Mutating an antibody Fv against a DprA winged helix domain

The surface covered by our starting antibody ran across several helices and their adjoining loops, mixing exposed tryptophans, leucines and a methionine with acidic side chains. It belonged to a DprA winged helix domain-containing protein from Acidobacteriota, and the sequence used may be just one domain of that protein.

The target: MNRLAAGWKMTAAQENVDMLTTDAHITDWLQLIRAEYLEMPGLRLTESQVQRLWGLDPATSQALLAALLDVKFLKRTRHGAYMRTDVS

The starting Fv: VH: QVQLQESGGGLVNLGGSMTLSCVASGFPFRYLAMSWVRQTPEKTLELVAAISNDGSDTYYPDTLKGRVTISRDNAKKTLYLQMSSLNFEDTALYYCARIGPAIERLDYWGQGTTVTVSS VL: DIELTQSPPSLPVSLGDQVSISCRSSQSLLHSDGDTTLHWYLQKPGQSPKLVIYKVSNRASGVPDRFSGSGSGTDFTLKISRVAAEDLGLYFCSQQHGLPSTFGSGTKLEIK

In silico complex, binder last:
């Protein structure tokens, strides 16, 4: 199951509110994704897991992950997951 | 840099009501689910309530349903817990805790606010 | 509710000792996707709990490698290979597999 059973079966998605399509919105997402990888050094997530866990559409997820690849914070594994570049 | 600051605890009479607050900073509060967890005098930890990032879903343990309400104001970056019909078993240190998005865990906890129920 | 039973409730030690803390779940925490959402927290005196181990065996950032976690299904262990003064406090296991999330009864690691 891609969803972990937890004490909060809640959606993380921000539905039907499309305000703030600005740089601040993107910065918030980058902050959150970077923070997770920093806190959990061995974290590996696929693009679909990023979409599900943060409630993001595919285009947004792809753009955020591309930005993190571009600055060499993340690298892709051979199985399509994203992990920190400085972790073996 | 992530900070969670609880307030609103104190002494309350048996059967009374109170509201706890938790002000968040250092992260984009509106994207993260939140919870209240309490620690009893015996040091037992118990989930009290959880709420989704947009407030649309809430969870309460069966033993607390009907007398606790979790809510949030994302504009004020504030989490709330309303409690009523308080009994002695509600005496505890109440923590505001953030629910980590990638792996479900309580990744940041506040300092706690103490609720003491007296007769 | 999923009960988590920790043992021992108190664990007096000398610095440098190797110790193990047990956490037993009333039902399996193994998810169908192979994940197990069993975590360990340390609460030092006067502080709030902080994550030490996530998903059975993974150290949180800044946690030294003398901490290790293991187990599967219903039986889990936290091991500290060389107890340091900063390791003292109250340890909780926690599960986020079922609703409600629950915590173990706690293990107090303290100097003899």
């Amino acid at each position: 199951m891609n969803r972990l059973a937890a004490g909060w079966k809640m959606t993380a998605a921000q539905e039907n509110v499309d305000m703030l399509t600005t740089d601040a919105h993107i910065t918030d997402w980058l902050q959150l994704i970077r923070a997770e990888y920093l806190e959990m050094p061995g974290l590996r997530l696929t693009e679909s897991q990023v979409q599900r866990l943060w409630g993001l559409d595919p285009a947004t997820s792809q753009a955020l992950l591309a930005a993190l690849l571009d600055v060499k914070f993340l690298k892709r594994t051979r199985h399509g997951a994203y992990m920190r570049t400085d972790v073996s | 840099q992530v900070q969670l600051q609880e307030s609103g605890g104190g002494l309350v009479n048996l059967g009374g009501s109170m509201t706890l607050s938790c002000v968040a900073s250092g992260f984009p509060f509106r994207y993260l689910a939140m919870s209240w967890v309490r620690q009893t005098p015996e040091k037992t930890l118990e989930l009290v309530a959880a709420i989704s990032n947009d407030g649309s879903d809430t969870y309460y343990p069966d033993t607390l349903k009907g007398r606790v309400t979790i809510s949030r104001d994302n504009a004020k970056k504030t989490l709330y817990l309303q409690m009523s019909s308080l009994n002695f078993e509600d005496t505890a240190l109440y923590y505001c805790a953030r629910i980590g998005p990638a792996i479900e865990r309580l990744d940041y906890w506040g300092q706690g606010t103490t609720v003491t129920v007296s007769s | 509710d999923i009960e988590l039973t920790q043992s021992p409730p108190s664990l007096p030690v000398s610095l440098g000792d190797q110790v193990s803390i047990s956490c037993r779940s009333s039902q399996s925490l193994l998810h169908s996707d192979g994940d197990t959402t069993l975590h360990w927290y340390l609460q030092k005196p006067g502080q709030s709990p902080k994550l030490v181990i996530y998903k059975v065996s993974n150290r949180a950032s800044g946690v030294p490698d003398r901490f290790s976690g293991s187990g599967s299904g219903t039986d889990f262990t936290l091991k500290i290979s060389r107890v340091a003064a900063e390791d003292l406090g109250l340890y909780f296991c926690s599960q986020q597999h079922g609703l409600p999330s629950t915590f173990g009864s706690g293990t107090k690691l303290e100097i003899k």

Every structure and binding outcome here came from computer prediction, and none was measured. Residues are numbered sequentially along each chain, without an antibody numbering scheme, and the antibody's are marked heavy or light. Each mutant was built on, and compared with, the best design up to that point, which I call the baseline.

1. The short version for heavy Pro28→Asn + heavy Ile99→Leu: likely much worse binding. Heavy Pro28, in CDR-H1, had rested on the target's Asp28 and Leu32, and heavy Ile99, in CDR-H3, on the target's Trp8. The mutant could not be placed with confidence, so there were no new contacts to inspect. Losing a rigid proline or reshaping the side chain against the tryptophan could each have done the damage. The starting design remained the baseline.

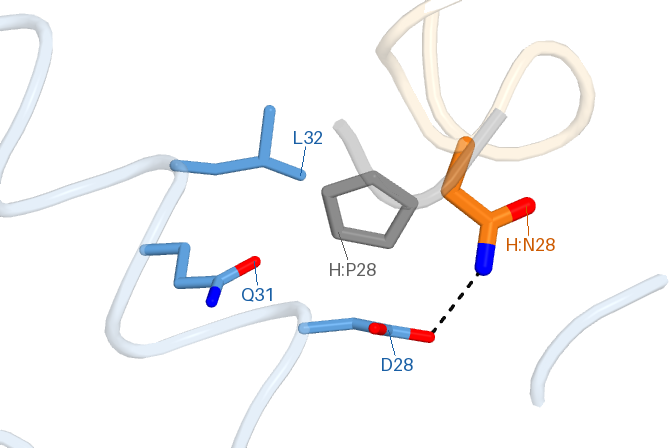
Heavy Pro28→Asn beside target Asp28, Gln31 and Leu32, with the old side chain in gray, the new one in orange and the target's residues in blue. Here and below, any dashes link polar atoms that lie close in one sampled model; the text goes by what most predictions agree on, which may be fewer bonds.

2. Heavy Asn53→Tyr + heavy Ser56→Arg left predicted binding about where it was. Neither of these CDR-H2 positions had been in steady contact with the target. The tyrosine now lay against the target's Met10 and Ala12 and hydrogen-bonded to the backbone of Ala12, while the arginine found no lasting partner. So a mutant could add contacts without any computed benefit, and neither mutation was kept.

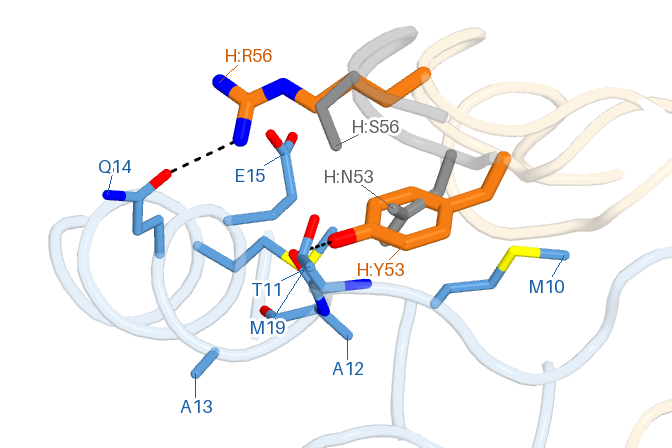
Heavy Asn53→Tyr + heavy Ser56→Arg, with target Met10 through Glu15 and Met19.

3. After heavy Glu104→Gly + heavy Arg105→Ala, the antibody was predicted to suffer a large loss of affinity. In CDR-H3, heavy Glu104 had leaned on the target's Trp8, while heavy Arg105 had formed a salt bridge with the target's Glu36 and lain against Met40. No reliable complex emerged. Removing both long side chains presumably cost packing and charge pairing together, and glycine may also have loosened the loop. The baseline stood.

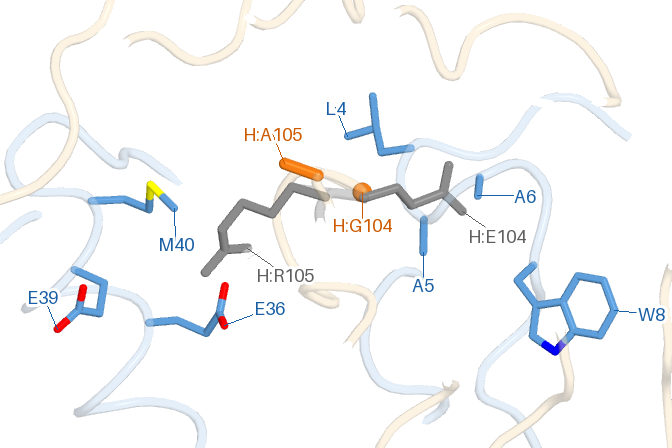
Heavy Glu104→Gly + heavy Arg105→Ala, with target residues including Trp8, Glu36, Glu39 and Met40.

4. Modelled binding strength for heavy Pro101→Arg + light Arg59→Tyr came out higher than for the baseline. Heavy Pro101, in CDR-H3, had sat against the target's Glu36 and Trp54. The arginine reached along the target's Met10, Trp29 and Trp54, hydrogen-bonded to the backbone of Leu53 and Trp54, and made a backbone hydrogen bond to Glu36. Arginine suits such a site because it can lie on aromatic rings while donating hydrogen bonds to carbonyls. The pose shifted too, bringing heavy Ala102 onto the target's Leu43, heavy Glu104 to the backbone of Ala5, and light His31 onto Arg3. Light position 59, in CDR-L2, only grazed the target's Pro41 before and after, so heavy Arg101 looked the likelier contributor, though it was not tested alone. Both mutations entered the new baseline.

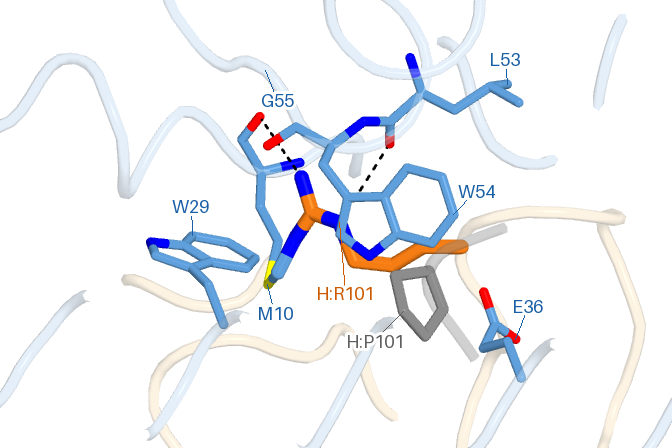
Heavy Pro101→Arg, with target Met10, Trp29, Glu36, Leu53, Trp54 and Gly55.

5. Against that baseline, heavy Arg30→Tyr + light Asp35→Asn likely lost on binding. Heavy Arg30, in CDR-H1, had hydrogen-bonded to the target's His25, whereas the tyrosine settled on Ala13. Light Asp35, in CDR-L1, had formed a salt bridge with the target's Arg3, and neutral asparagine held no steady contact. Heavy Arg101 also lost its contact with the target's Trp29 and its bond to the Trp54 backbone, and light His31 no longer packed against Arg3. Giving up polar partners on both sides of the site plausibly explained the decline, and the pair was dropped.

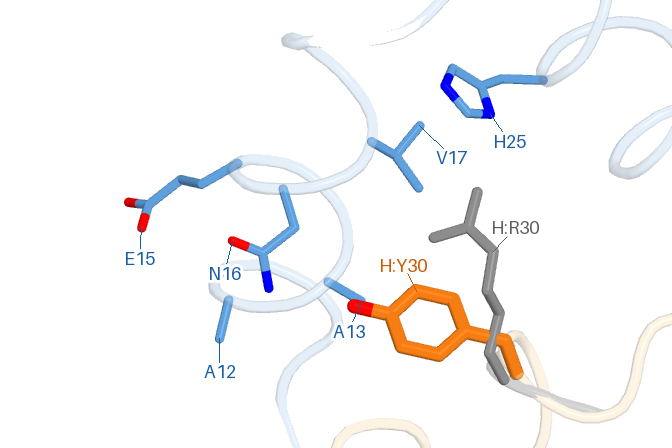
Heavy Arg30→Tyr, with target residues including Ala13, Glu15 and His25.

6. Introduced into this antibody, heavy Ile51→Tyr + heavy Ile103→Thr was a setback for predicted binding. Heavy Ile51, in CDR-H2, had just brushed the target's Trp8, and the tyrosine made no steady contact. Heavy Ile103, in CDR-H3, had covered the target's Met40 and Leu43, while threonine kept only Met40. Among other changes, heavy Glu104 gained a salt bridge with the target's Arg3, but heavy Arg105 lost its own with Glu36 and heavy Ser52 left Trp8. A hydroxyl may have suited the greasy patch poorly, or the bulky tyrosine may have disturbed its loop. The baseline did not change.

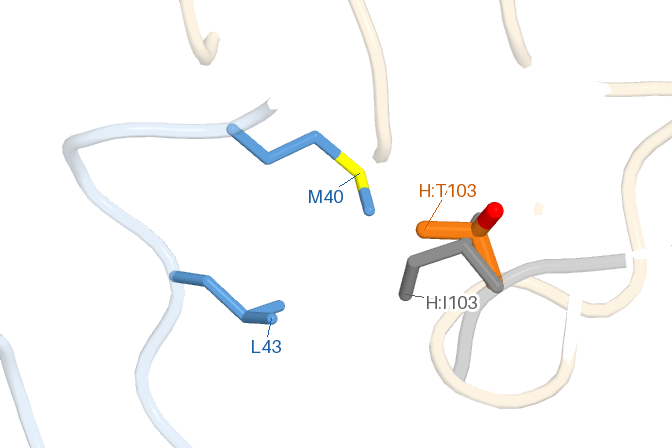
Heavy Ile103→Thr, with target Met40 and Leu43.

7. For heavy Leu32→Pro + heavy Glu104→Asp, the prediction was much worse binding. Heavy Leu32, in CDR-H1, had packed against the target's own Leu32, and proline gave that up. At heavy 104, the shorter aspartate preserved the hydrogen bonds to the backbone of the target's Leu4 and Ala5, but packed on Leu4 and Ala5 instead of Arg3 and Ala5. Heavy Arg101 again lost the target's Trp29 and the Trp54 backbone. Since the aspartate retained much of its role, I suspected the proline, which removes a backbone NH and can distort a loop. Neither mutation went forward.

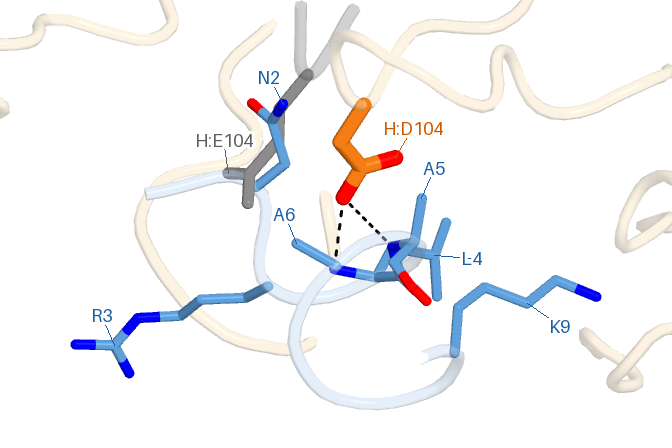
Heavy Glu104→Asp, with target Asn2 through Ala6 and Lys9.

8. With heavy Asp57→Lys + light His31→Gln, the antibody was expected to bind about as well as before. In CDR-H2, heavy 57 traded the target's Trp8 for Met10. Heavy Ser52 also picked up Met10, while heavy Asn53 and heavy Arg101 let go of it. Light His31, in CDR-L1, had touched the target's Met1 and Arg3 and hydrogen-bonded to Arg3, whereas glutamine only skimmed Asn2. Either these contacts mattered little or the gains and losses cancelled. The baseline stayed.

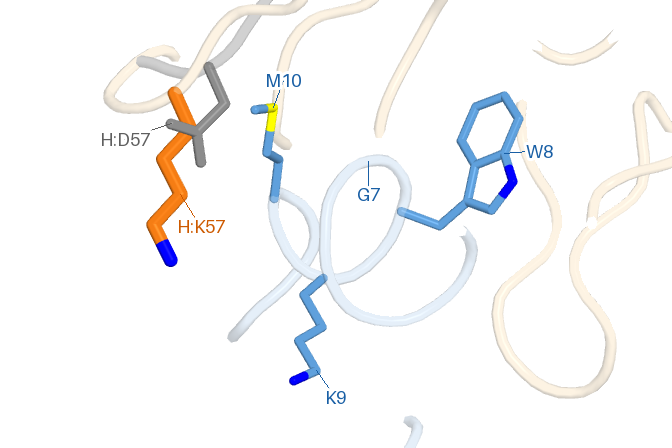
Heavy Asp57→Lys, with target Gly7, Trp8, Lys9 and Met10.

9. Heavy Tyr31→Leu + heavy Ile103→Val brought a predicted gain in affinity over the baseline. Heavy Tyr31, in CDR-H1, had hydrogen-bonded to the target's His25 and packed against Asp28, Trp29 and Leu32, of which leucine kept Asp28 and Trp29. The valine held the target's Met40 and released Leu43. Elsewhere, heavy Asp54 reached the target's Thr11 and light Leu99 reached Arg3, while heavy Asn53 left Met10. The contacts did not readily explain the gain, although smaller nonpolar side chains may have let the loops seat better. Because threonine at heavy 103 had also released Leu43, that loss alone seemed a poor explanation for mutant 6. Both mutations were carried into the baseline.

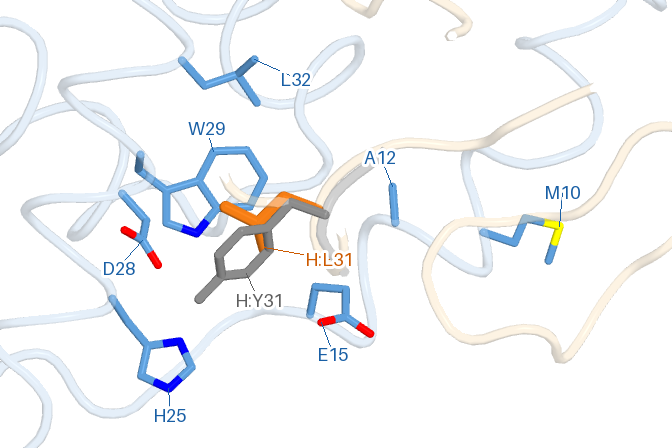
Heavy Tyr31→Leu, with target residues including His25, Asp28, Trp29 and Leu32.

10. Computed binding strength for heavy Arg101→Asn + heavy Asp107→His was far below the baseline's, and the mutant had no trustworthy pose. Heavy Arg101 had spanned the target's Trp29 and Trp54 and bonded to the backbone of Leu53 and Trp54, a reach that asparagine lacks. Heavy Asp107, also in CDR-H3, had sat near the target's Glu36 and Glu39, so replacing it might have eased repulsion. Any such relief was apparently outweighed, or the aspartate was itself supporting the loop. The pair was discarded.

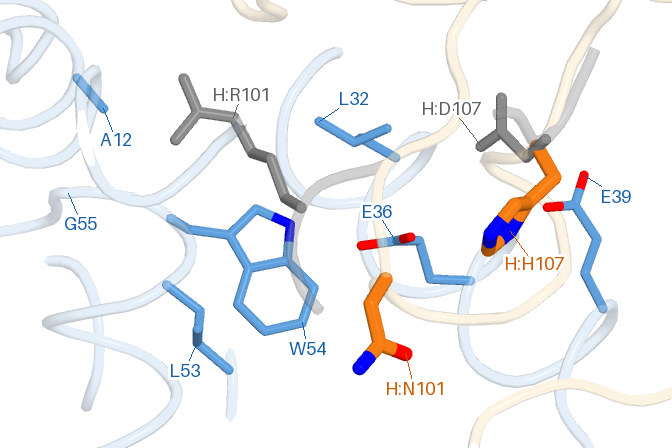
Heavy Arg101→Asn + heavy Asp107→His laid onto the baseline's pose, with target residues including Glu36, Glu39, Leu53 and Trp54.

11. Compared with the baseline, heavy Arg98→Asn + light Tyr54→Phe likely lost by a wide margin. Heavy Arg98, at the base of CDR-H3, had made only glancing contact with the target's Glu39, and light Tyr54, a framework residue, had rested on Met40. The mutant's position on the target was too uncertain to read. Phenylalanine keeps the ring, although the missing hydroxyl could have mattered. In many antibodies, this arginine braces CDR-H3 by pairing with the aspartate at heavy 107, so the harm may have been internal. The baseline held.

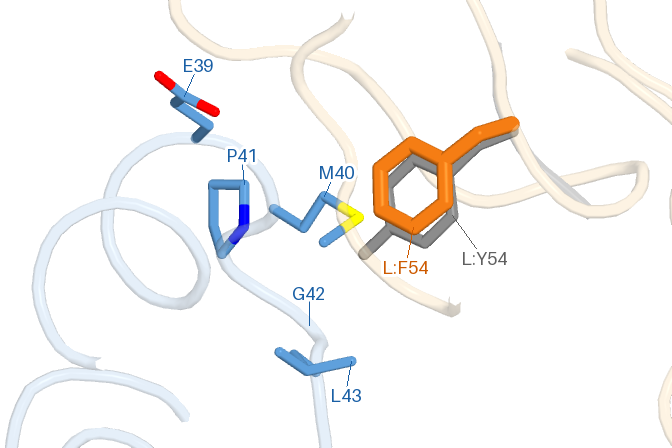
Light Tyr54→Phe laid onto the baseline's pose, with target Glu39, Met40, Pro41, Gly42 and Leu43.

12. Heavy Leu31→Ile + heavy Arg98→Thr was a major setback for modelled binding. The isoleucine kept the target's Asp28 and Trp29 and even added Leu32, while the threonine lost only the faint touch on Glu39. Those contacts could not account for the result. A second steep fall on replacing heavy Arg98 fitted a supporting role for that residue, though the isoleucine's branching near the backbone could also have contributed. Neither was retained.

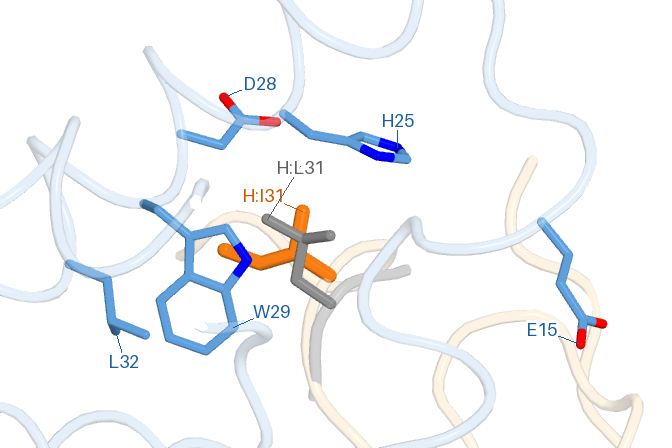
Heavy Leu31→Ile, with target Glu15, His25, Asp28, Trp29 and Leu32.

13. In brief, heavy Gly100→Met + light Tyr54→Asp was predicted to bind far worse. Heavy Gly100, in CDR-H3, had hardly met the target's Glu36, and methionine now packed against Leu32 and Trp54. At light 54, aspartate still touched the target's Met40 but put a negative charge near Glu36. The pose moved, and heavy Arg101 formed a salt bridge with the target's Glu36 while losing Trp29, its backbone bond to Glu36 and its bond to the Leu53 backbone. Crowding in the loop and charge repulsion were both plausible causes. The baseline was unchanged.

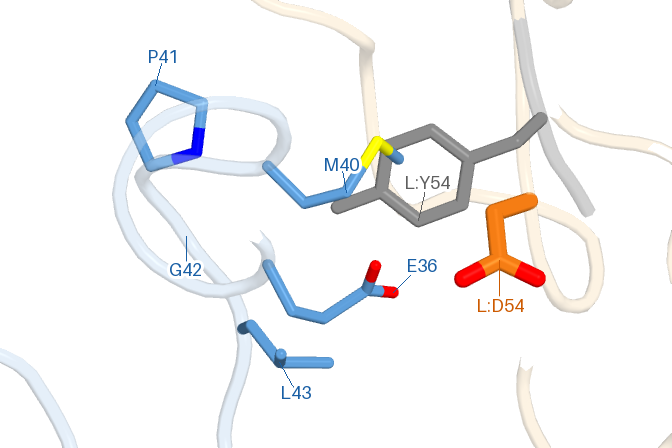
Light Tyr54→Asp, with target Glu36, Met40, Pro41, Gly42 and Leu43.

14. Heavy Leu32→Tyr + light Ala60→Gly made the antibody bind much worse in the model. The tyrosine still met the target's Leu32, but its neighbours were rearranged: heavy Pro28 moved from the target's Asp28 to Gln31, heavy Arg30 lost its hydrogen bond to His25, and heavy Leu31 left Trp29. In CDR-L2, glycine gave up the alanine's marginal contact with the target's Glu39 and Pro41. A new salt bridge from heavy Arg98 to the target's Glu39 did not rescue the mutant. Together with the earlier proline, this suggested that heavy 32 needed leucine's particular shape. Both mutations were left behind.

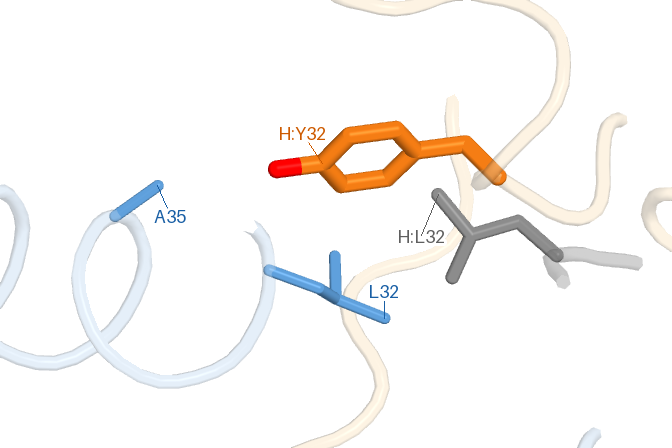
Heavy Leu32→Tyr, with target Leu32 and Ala35.

15. After heavy Arg30→Glu + heavy Tyr108→Asp, expected affinity fell below the baseline's. Heavy Arg30 had bonded to the target's His25 and formed a salt bridge with Asp28, and heavy Tyr108, in CDR-H3, had packed against and hydrogen-bonded to Glu39. The replacements set negative charges beside the target's Asp28 and Glu39, respectively, so repulsion was the natural reading. The pose shifted, and heavy Arg101 once more exchanged the target's Trp29 for a salt bridge with Glu36. The baseline was kept.

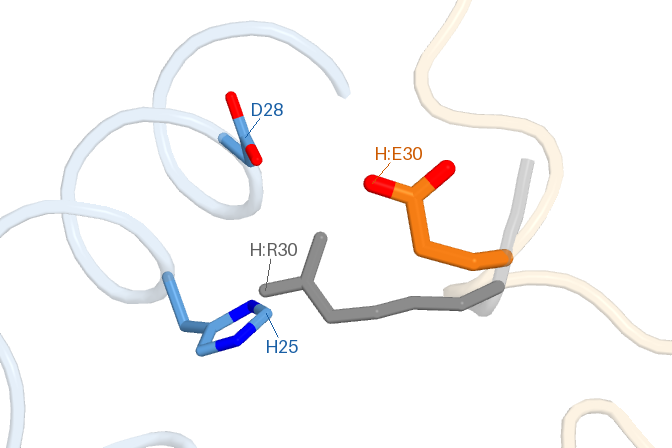
Heavy Arg30→Glu, with target His25 and Asp28.

The best design overall was therefore mutant 9, carrying heavy Tyr31→Leu + heavy Pro101→Arg + heavy Ile103→Val + light Arg59→Tyr. It was predicted to bind far better than the starting Fv, with moderate confidence in the modelled interface.

Its sequence: VH: QVQLQESGGGLVNLGGSMTLSCVASGFPFRLLAMSWVRQTPEKTLELVAAISNDGSDTYYPDTLKGRVTISRDNAKKTLYLQMSSLNFEDTALYYCARIGRAVERLDYWGQGTTVTVSS VL: DIELTQSPPSLPVSLGDQVSISCRSSQSLLHSDGDTTLHWYLQKPGQSPKLVIYKVSNYASGVPDRFSGSGSGTDFTLKISRVAAEDLGLYFCSQQHGLPSTFGSGTKLEIK

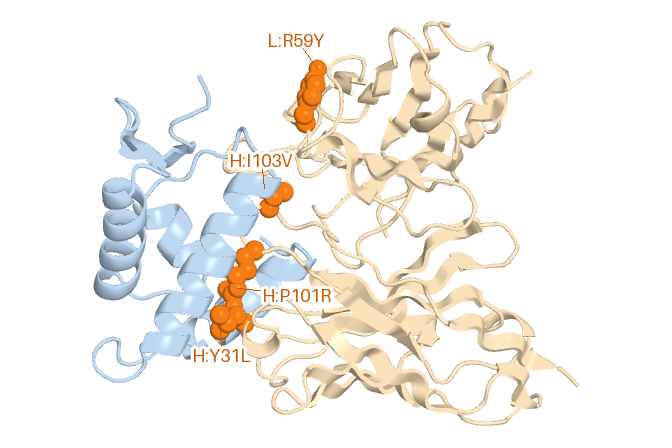
The whole final complex, with the target in pale blue, the antibody in pale orange and the side chains that differ from the start as orange spheres.

So what did this target want? Mutations always came in pairs, which makes each preference an inference. The predictions favored a long, hydrogen-bond-donating arginine at heavy 101, lying against the target's Trp29 and Trp54. Around it they favored modest nonpolar side chains: leucine at heavy 31 and 32 on the helix bearing the target's Trp29 and Leu32, isoleucine at heavy 99 on Trp8, and valine at heavy 103 beside light Tyr54 on Met40. The target's acidic Asp28, Glu36 and Glu39 were best met by arginines at heavy 30 and 105 and a tyrosine at heavy 108, while heavy Glu104 held the backbone of the target's Leu4 and Ala5.

The predictions disfavored adding negative charge near those acidic residues, putting proline or tyrosine at heavy 32, and replacing heavy Pro28, Arg98 or Gly100, which may have shaped their loops. Extra contacts alone were a poor guide, since several mutants gained them and still fell in predicted binding, often as heavy Arg101 slipped off the target's Trp29.